Scientist: The target is a PEP-utilising enzyme mobile domain-containing protein from Paenibacillus.

Target sequence: MKSTYTGVAVNPGYVKARAYVVSDENTRPFTKGDILVVPYSHPRYSLMLFDAGGLVCETGAVMAHICIIAGEIGLPCLTQVADATRIADGSLIEVDSEKGEVRIVE

Starting minibinder: MSKLEKILRVMQLHYEKVREKMKDKKRAVRLFEIIREAYDDYIKREFSPEEFEEIDRFMEENLEELKQ

Predicted starting complex, target first:
Amino acid sequence: MKSTYTGVAVNPGYVKARAYVVSDENTRPFTKGDILVVPYSHPRYSLMLFDAGGLVCETGAVMAHICIIAGEIGLPCLTQVADATRIADGSLIEVDSEKGEVRIVE
Amino acid sequence: MSKLEKILRVMQLHYEKVREKMKDKKRAVRLFEIIREAYDDYIKREFSPEEFEEIDRFMEENLEELKQ
Repeated sequence: MKSTYTGVAVNPGYVKARAYVVSDENTRPFTKGDILVVPYSHPRYSLMLFDAGGLVCETGAVMAHICIIAGEIGLPCLTQVADATRIADGSLIEVDSEKGEVRIVE
Repeated sequence: MSKLEKILRVMQLHYEKVREKMKDKKRAVRLFEIIREAYDDYIKREFSPEEFEEIDRFMEENLEELKQ
């Protein structure tokens, strides 16, 4: 399993929090402050962004709707983070937009 | 809860979050319009023209409230 993932910065910032990885199998309730990890831009995720600490998209353009919303809210955000949805749900991760990195801490 | 009631509730929640998060009225309006755009294809696909107009009217009311 990778300990570091790379992507393209959408919105600057740094955050360290638990990953909430979206999947059909994930029934864990989203916790305020979690870093939302999504496979792609979809409007169903936009409401969650208001309680999120950051956003990681596995695929999508920097101008995708969810990325634009994250920027307006001021969330640290990376997109085009290959294999991001393979990050273990609940892992403590760091999102560092300046470095273009998602790093697994625990 | 009907499908129509669910989407209206979802849009109401977005309105409330935008209002809470965005201090500047212009930015709040801009953000809500981006959210409306993100939902546009879904609403047009899943609802009748009459339902779409009702949802659109609801969102326009929310938008006018953000401007105040």

Colleague: All structures and binding effects here are computed rather than measured, so they may be mistaken.

Scientist: Do Arg27→Leu and Leu31→Phe, in the binder's second helix, make it less effective?

Colleague: Yes, far less, by prediction. In the starting baseline, Arg27 hydrogen-bonds to the backbone of target Glu72, and Leu31 nestles against target Phe50, Ile69 and Glu72. The mutant cannot be placed reliably. Losing the bond or crowding that patch could each be responsible.

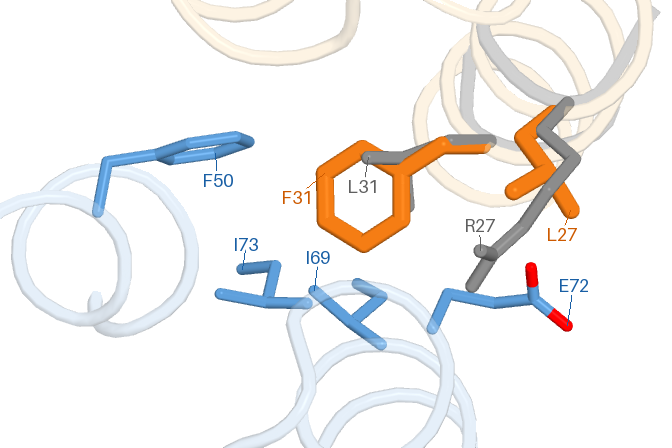
Arg27→Leu and Leu31→Phe overlaid on the baseline pose, with old side chains gray, new ones orange, and target Phe50, Ile69, Glu72 and Ile73 blue. Throughout, dashed lines are the polar contacts of just the one model drawn; the discussion ignores those that don't recur across predictions.

Scientist: Do Lys17→Val and Ile34→Tyr make the binder stickier?

Colleague: No, much less sticky in the model, with no dependable bound arrangement. Lys17, in the first helix, lies against target Phe50 and forms a salt bridge with target Asp51, which valine cannot do. Ile34, in the second, touches target Ile68, Ile69 and Glu72, where tyrosine may be too bulky.

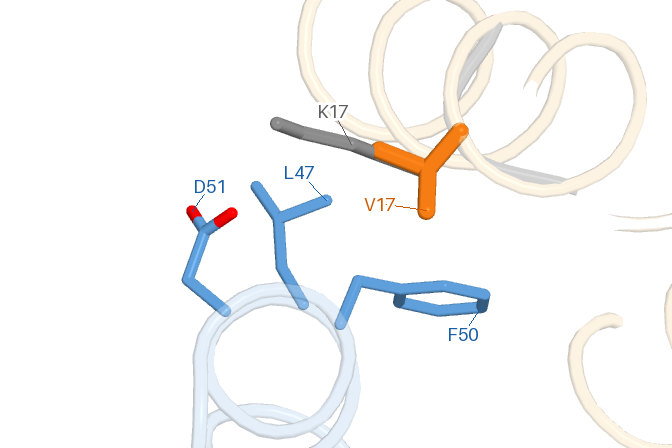
Lys17→Val overlaid on the baseline pose, with target Leu47, Phe50 and Asp51.

Scientist: Does Leu8→Lys, in the binder's first helix, help or hurt?

Colleague: Neither, the prediction says. Both side chains lack a lasting target contact, which may be why the added charge matters little.

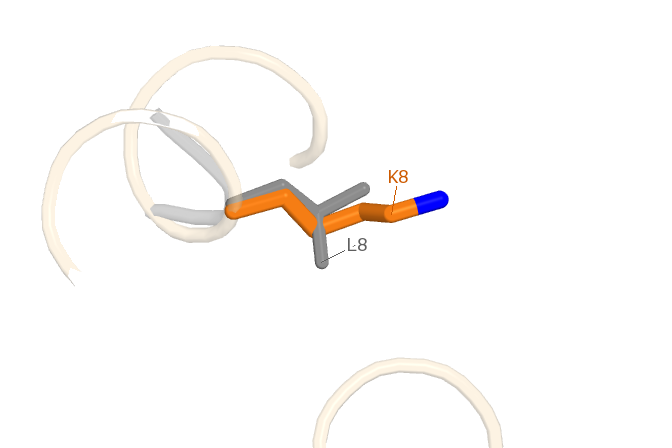
Leu8→Lys, with no target residue close enough to draw.

Scientist: Would binder Leu31→Val tighten or loosen the grip?

Colleague: Loosen it, as modelled. Valine still touches target Glu72 but loses Phe50 and Ile69, suggesting it is too short for that hydrophobic patch. Binder Ile34 gains target His65, but binder His14 loses its hydrogen bond to target Ser46, and binder Ile35 parts from target Ile69.

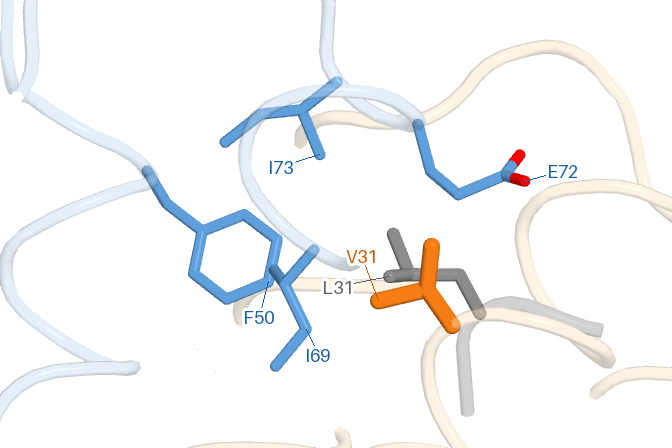
Leu31→Val with target Phe50, Ile69, Glu72 and Ile73.

Scientist: Do His14→Leu and Met22→Asn render the binder less effective?

Colleague: Yes, predicted binding is far poorer. His14, in the first helix, bonds to target Ser46 and rests on target Leu47, while Met22, in a loop, only grazes target Glu72. Leucine cannot supply that hydrogen bond, but the mutant's placement is uncertain and either substitution could be to blame.

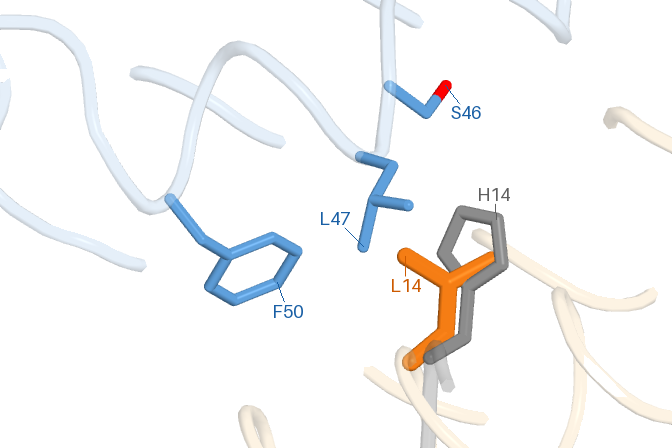
His14→Leu with target Ser46, Leu47 and Phe50.

Scientist: Does Tyr15→Lys make the binder stickier?

Colleague: Yes, it is predicted to be stickier, and it becomes the baseline. This first-helix position makes no consistent target contact before or after, so the contacts don't explain the gain.

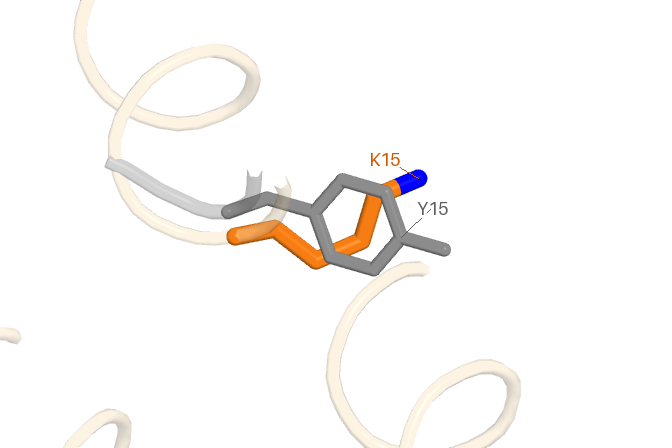
Tyr15→Lys, with no target residue close enough to draw.

Scientist: Do binder Val18→Met and Arg27→Leu help or hurt?

Colleague: They hurt badly in the prediction, leaving no trustworthy pose. Val18, in the first helix, sits against target Phe50, where a longer chain may not fit, and Leu27 cannot bond to target Glu72. Both mutants carrying Arg27→Leu fare poorly, though neither isolates it.

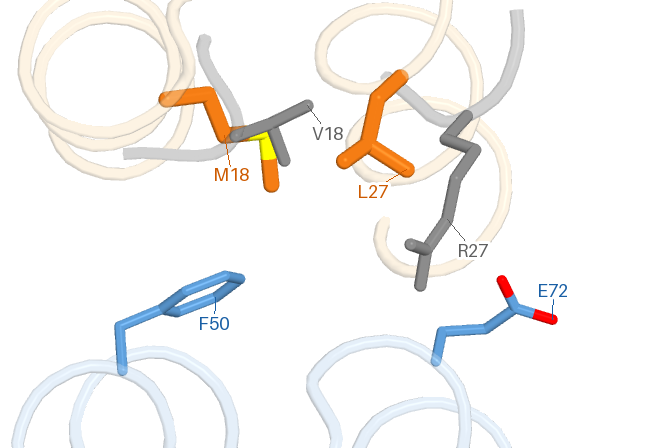
Val18→Met and Arg27→Leu with target Phe50 and Glu72.

Scientist: Would Met22→Gln, in the binder's loop, tighten or loosen the grip?

Colleague: The computed grip loosens. A glancing touch on target Glu72 becomes a hydrogen bond to its backbone, and binder Leu31 gains target Ile73. These added contacts leave the decline unexplained: a new bond need not be a net gain.

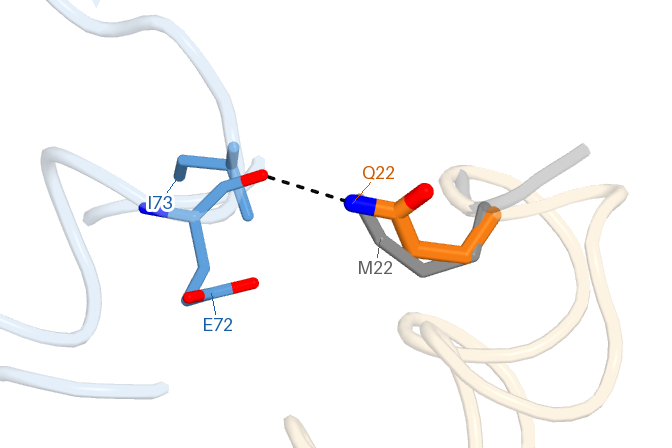
Met22→Gln with target Glu72 and Ile73.

Scientist: Is the binder less effective with Lys17→Arg and Ala38→Gly?

Colleague: Yes, it is expected to be. Arg17 keeps the contacts with target Phe50 and Asp51 and adds a hydrogen bond to Phe50's backbone. Binder Ala38 rests on target His65, whereas glycine only brushes it and target Pro43. Glycine's flexibility may also weaken the second helix.

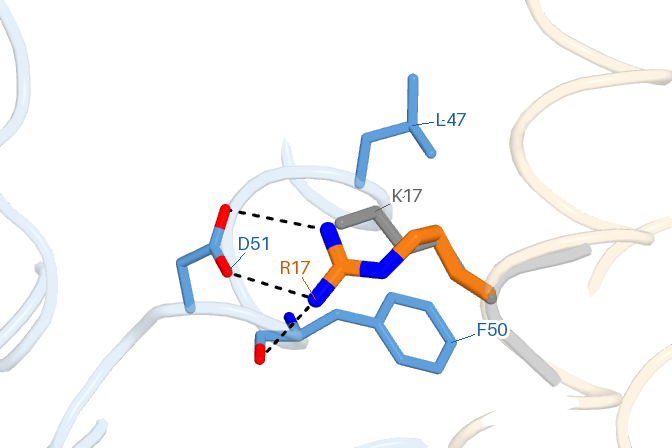
Lys17→Arg with target Leu47, Phe50 and Asp51.

Scientist: Do Leu31→Ile and Glu37→Lys make the binder stickier?

Colleague: No, far less sticky by prediction, with no convincing docked position. Isoleucine, like valine, branches near the backbone and may fit target Phe50 and Ile69 poorly. The other substitution reverses the charge of a second-helix residue that touches target His65. Their effects can't be separated.

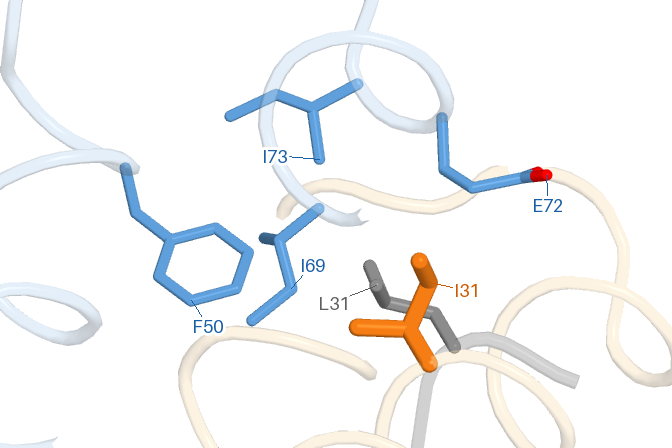
Leu31→Ile with target Phe50, Ile69, Glu72 and Ile73.

Scientist: Does Ile7→Gln, in the binder's first helix, help or hurt?

Colleague: It helps greatly in the model and joins Lys15 in the baseline. Neither residue keeps contact with the target, so the interface offers no explanation. Perhaps a polar side chain suits the binder's own fold better there.

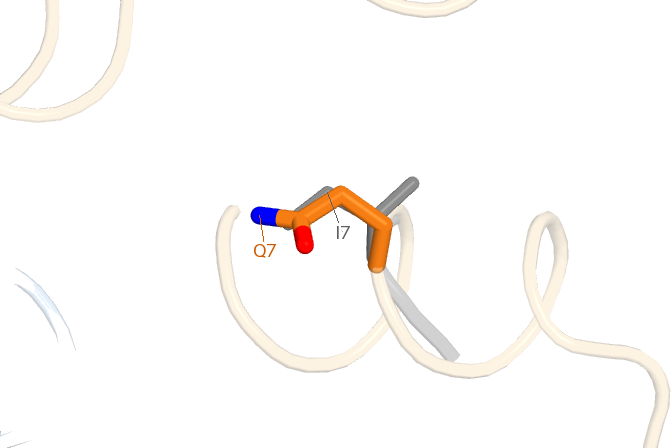
Ile7→Gln, with no target residue close enough to draw.

Scientist: Would Leu13→Met, in that same helix, tighten or loosen the grip?

Colleague: Likely neither, going by the prediction. Both hydrophobic side chains lean on target Leu47, apparently about equally well. The baseline keeps leucine.

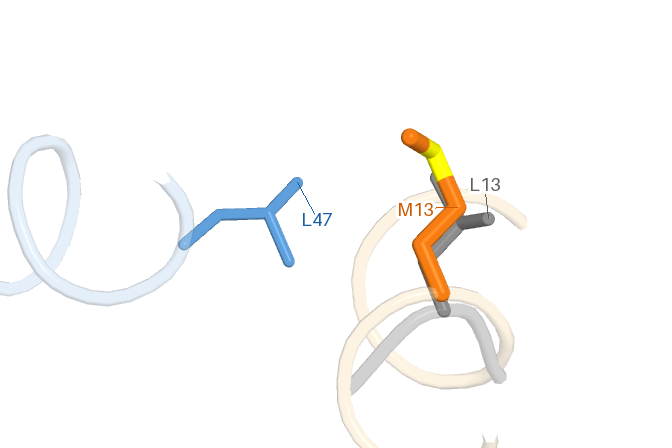
Leu13→Met with target Leu47.

Scientist: Do His14→Val and Val18→Tyr render the binder less effective?

Colleague: Yes, far less in the model, which settles on no reliable pose. Valine cannot reproduce histidine's bond to target Ser46, and tyrosine may crowd target Phe50. Both larger replacements for binder Val18 accompany steep declines, but each comes with another substitution.

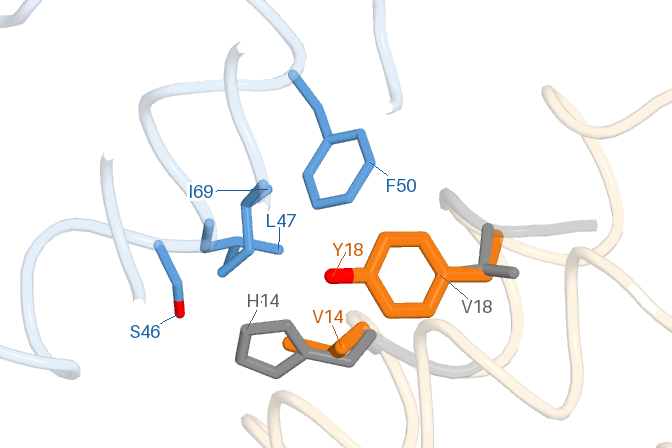
His14→Val and Val18→Tyr with target Ser46, Leu47, Phe50 and Ile69.

Scientist: Does Lys17→Arg alone make the binder stickier?

Colleague: No, about equally sticky as computed, so lysine stays. Arginine preserves the salt bridge to target Asp51 and the packing against target Phe50, and its extra backbone bond brings no evident benefit. That points to Ala38→Gly as the liability in the earlier pair, although the baseline has since changed.

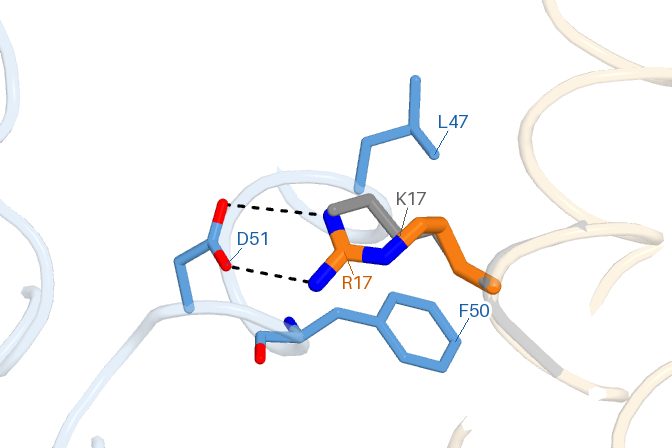
Lys17→Arg with target Leu47, Phe50 and Asp51.

Scientist: Do binder His14→Ile and Ala38→Tyr help or hurt?

Colleague: Neither, by prediction, and the baseline stands. Ile14 keeps target Leu47 but loses the bond to target Ser46. Tyr38 reaches much further than alanine, hydrogen-bonding to target Ser41 and the backbone of target His42, and touching target His42, Pro43, His65, Ile66 and Ile69. Binder Tyr42 gains target Pro43, while binder Glu37 leaves target His65. Gains and losses may cancel.

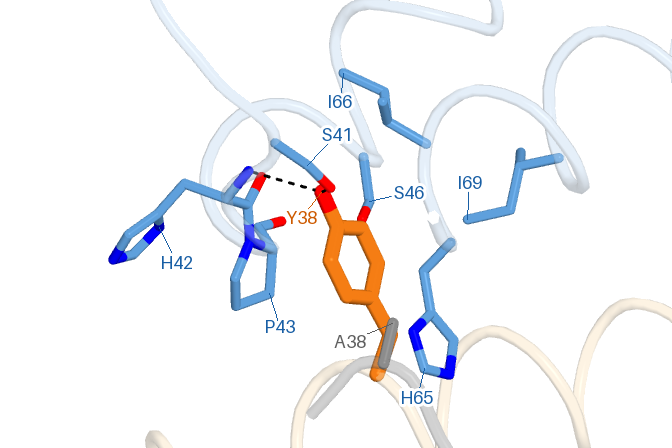
Ala38→Tyr with target Ser41, His42, Pro43, Ser46, His65, Ile66 and Ile69.

Scientist: Would binder Asp24→Ser and Tyr39→Trp tighten or loosen the grip?

Colleague: Tighten it, the model predicts, and both are kept. Tyr39, in the second helix, touches target Pro43 and bonds to its backbone. Tryptophan's larger ring spans target Pro43 and Arg44 and bonds to target Ser46 instead. Binder Ile34 loses target Ile69, and binder Glu37 loses target His65. Loop position 24 has no persistent target contact either way, but either substitution could contribute.

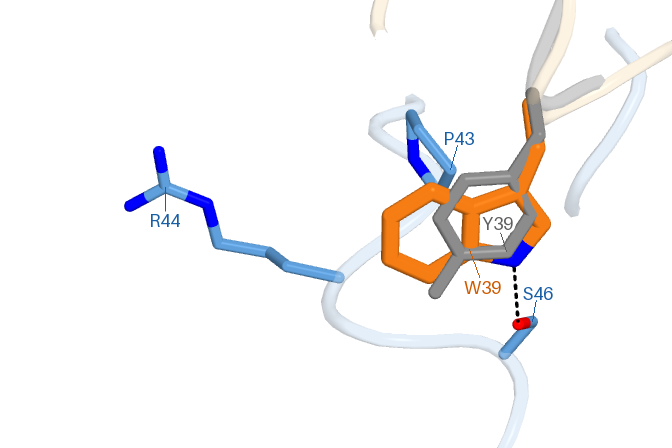
Tyr39→Trp with target Pro43, Arg44 and Ser46.

Scientist: Which design comes out best overall?

Colleague: The one carrying Ile7→Gln, Tyr15→Lys, Asp24→Ser and Tyr39→Trp. It is predicted to be far better than the start, with a confidently modelled interface.

Its sequence: MSKLEKQLRVMQLHKEKVREKMKSKKRAVRLFEIIREAWDDYIKREFSPEEFEEIDRFMEENLEELKQ

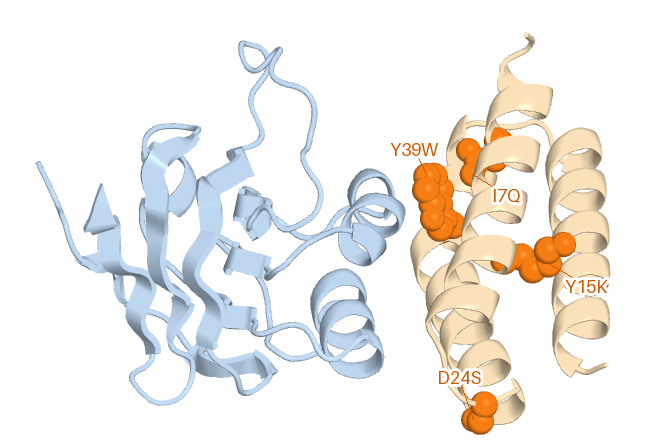
The final complex, with the target pale blue, the binder pale orange and the substituted side chains as orange spheres.

Scientist: What does this target want from a binder?

Colleague: The predictions favor two helices covering its hydrophobic patch. Binder Leu13, or methionine, covers target Leu47. Binder Val18, Lys21, Leu31 and Ile35 surround target Phe50, with the last two also reaching target Ile69, while binder Ile34 meets target Ile68.

Around that patch, they favor polar partners: lysine or arginine at binder position 17 for target Asp51, binder His14 for target Ser46, and binder Arg27 and Arg30 for the backbone and charge of target Glu72. Binder Ala38 meets target His65, and binder Trp39, favored together with Ser24, covers target Pro43 and Arg44. Away from the interface, the binder does better with polar Gln7 and Lys15.

They argue against valine at binder position 31, glutamine at 22 and probably glycine at 38. Paired substitutions also suggest, less certainly, avoiding extra bulk at 18, aromatic rings at 31 or 34, and uncompensated loss of the polar contacts at 14, 17 and 27.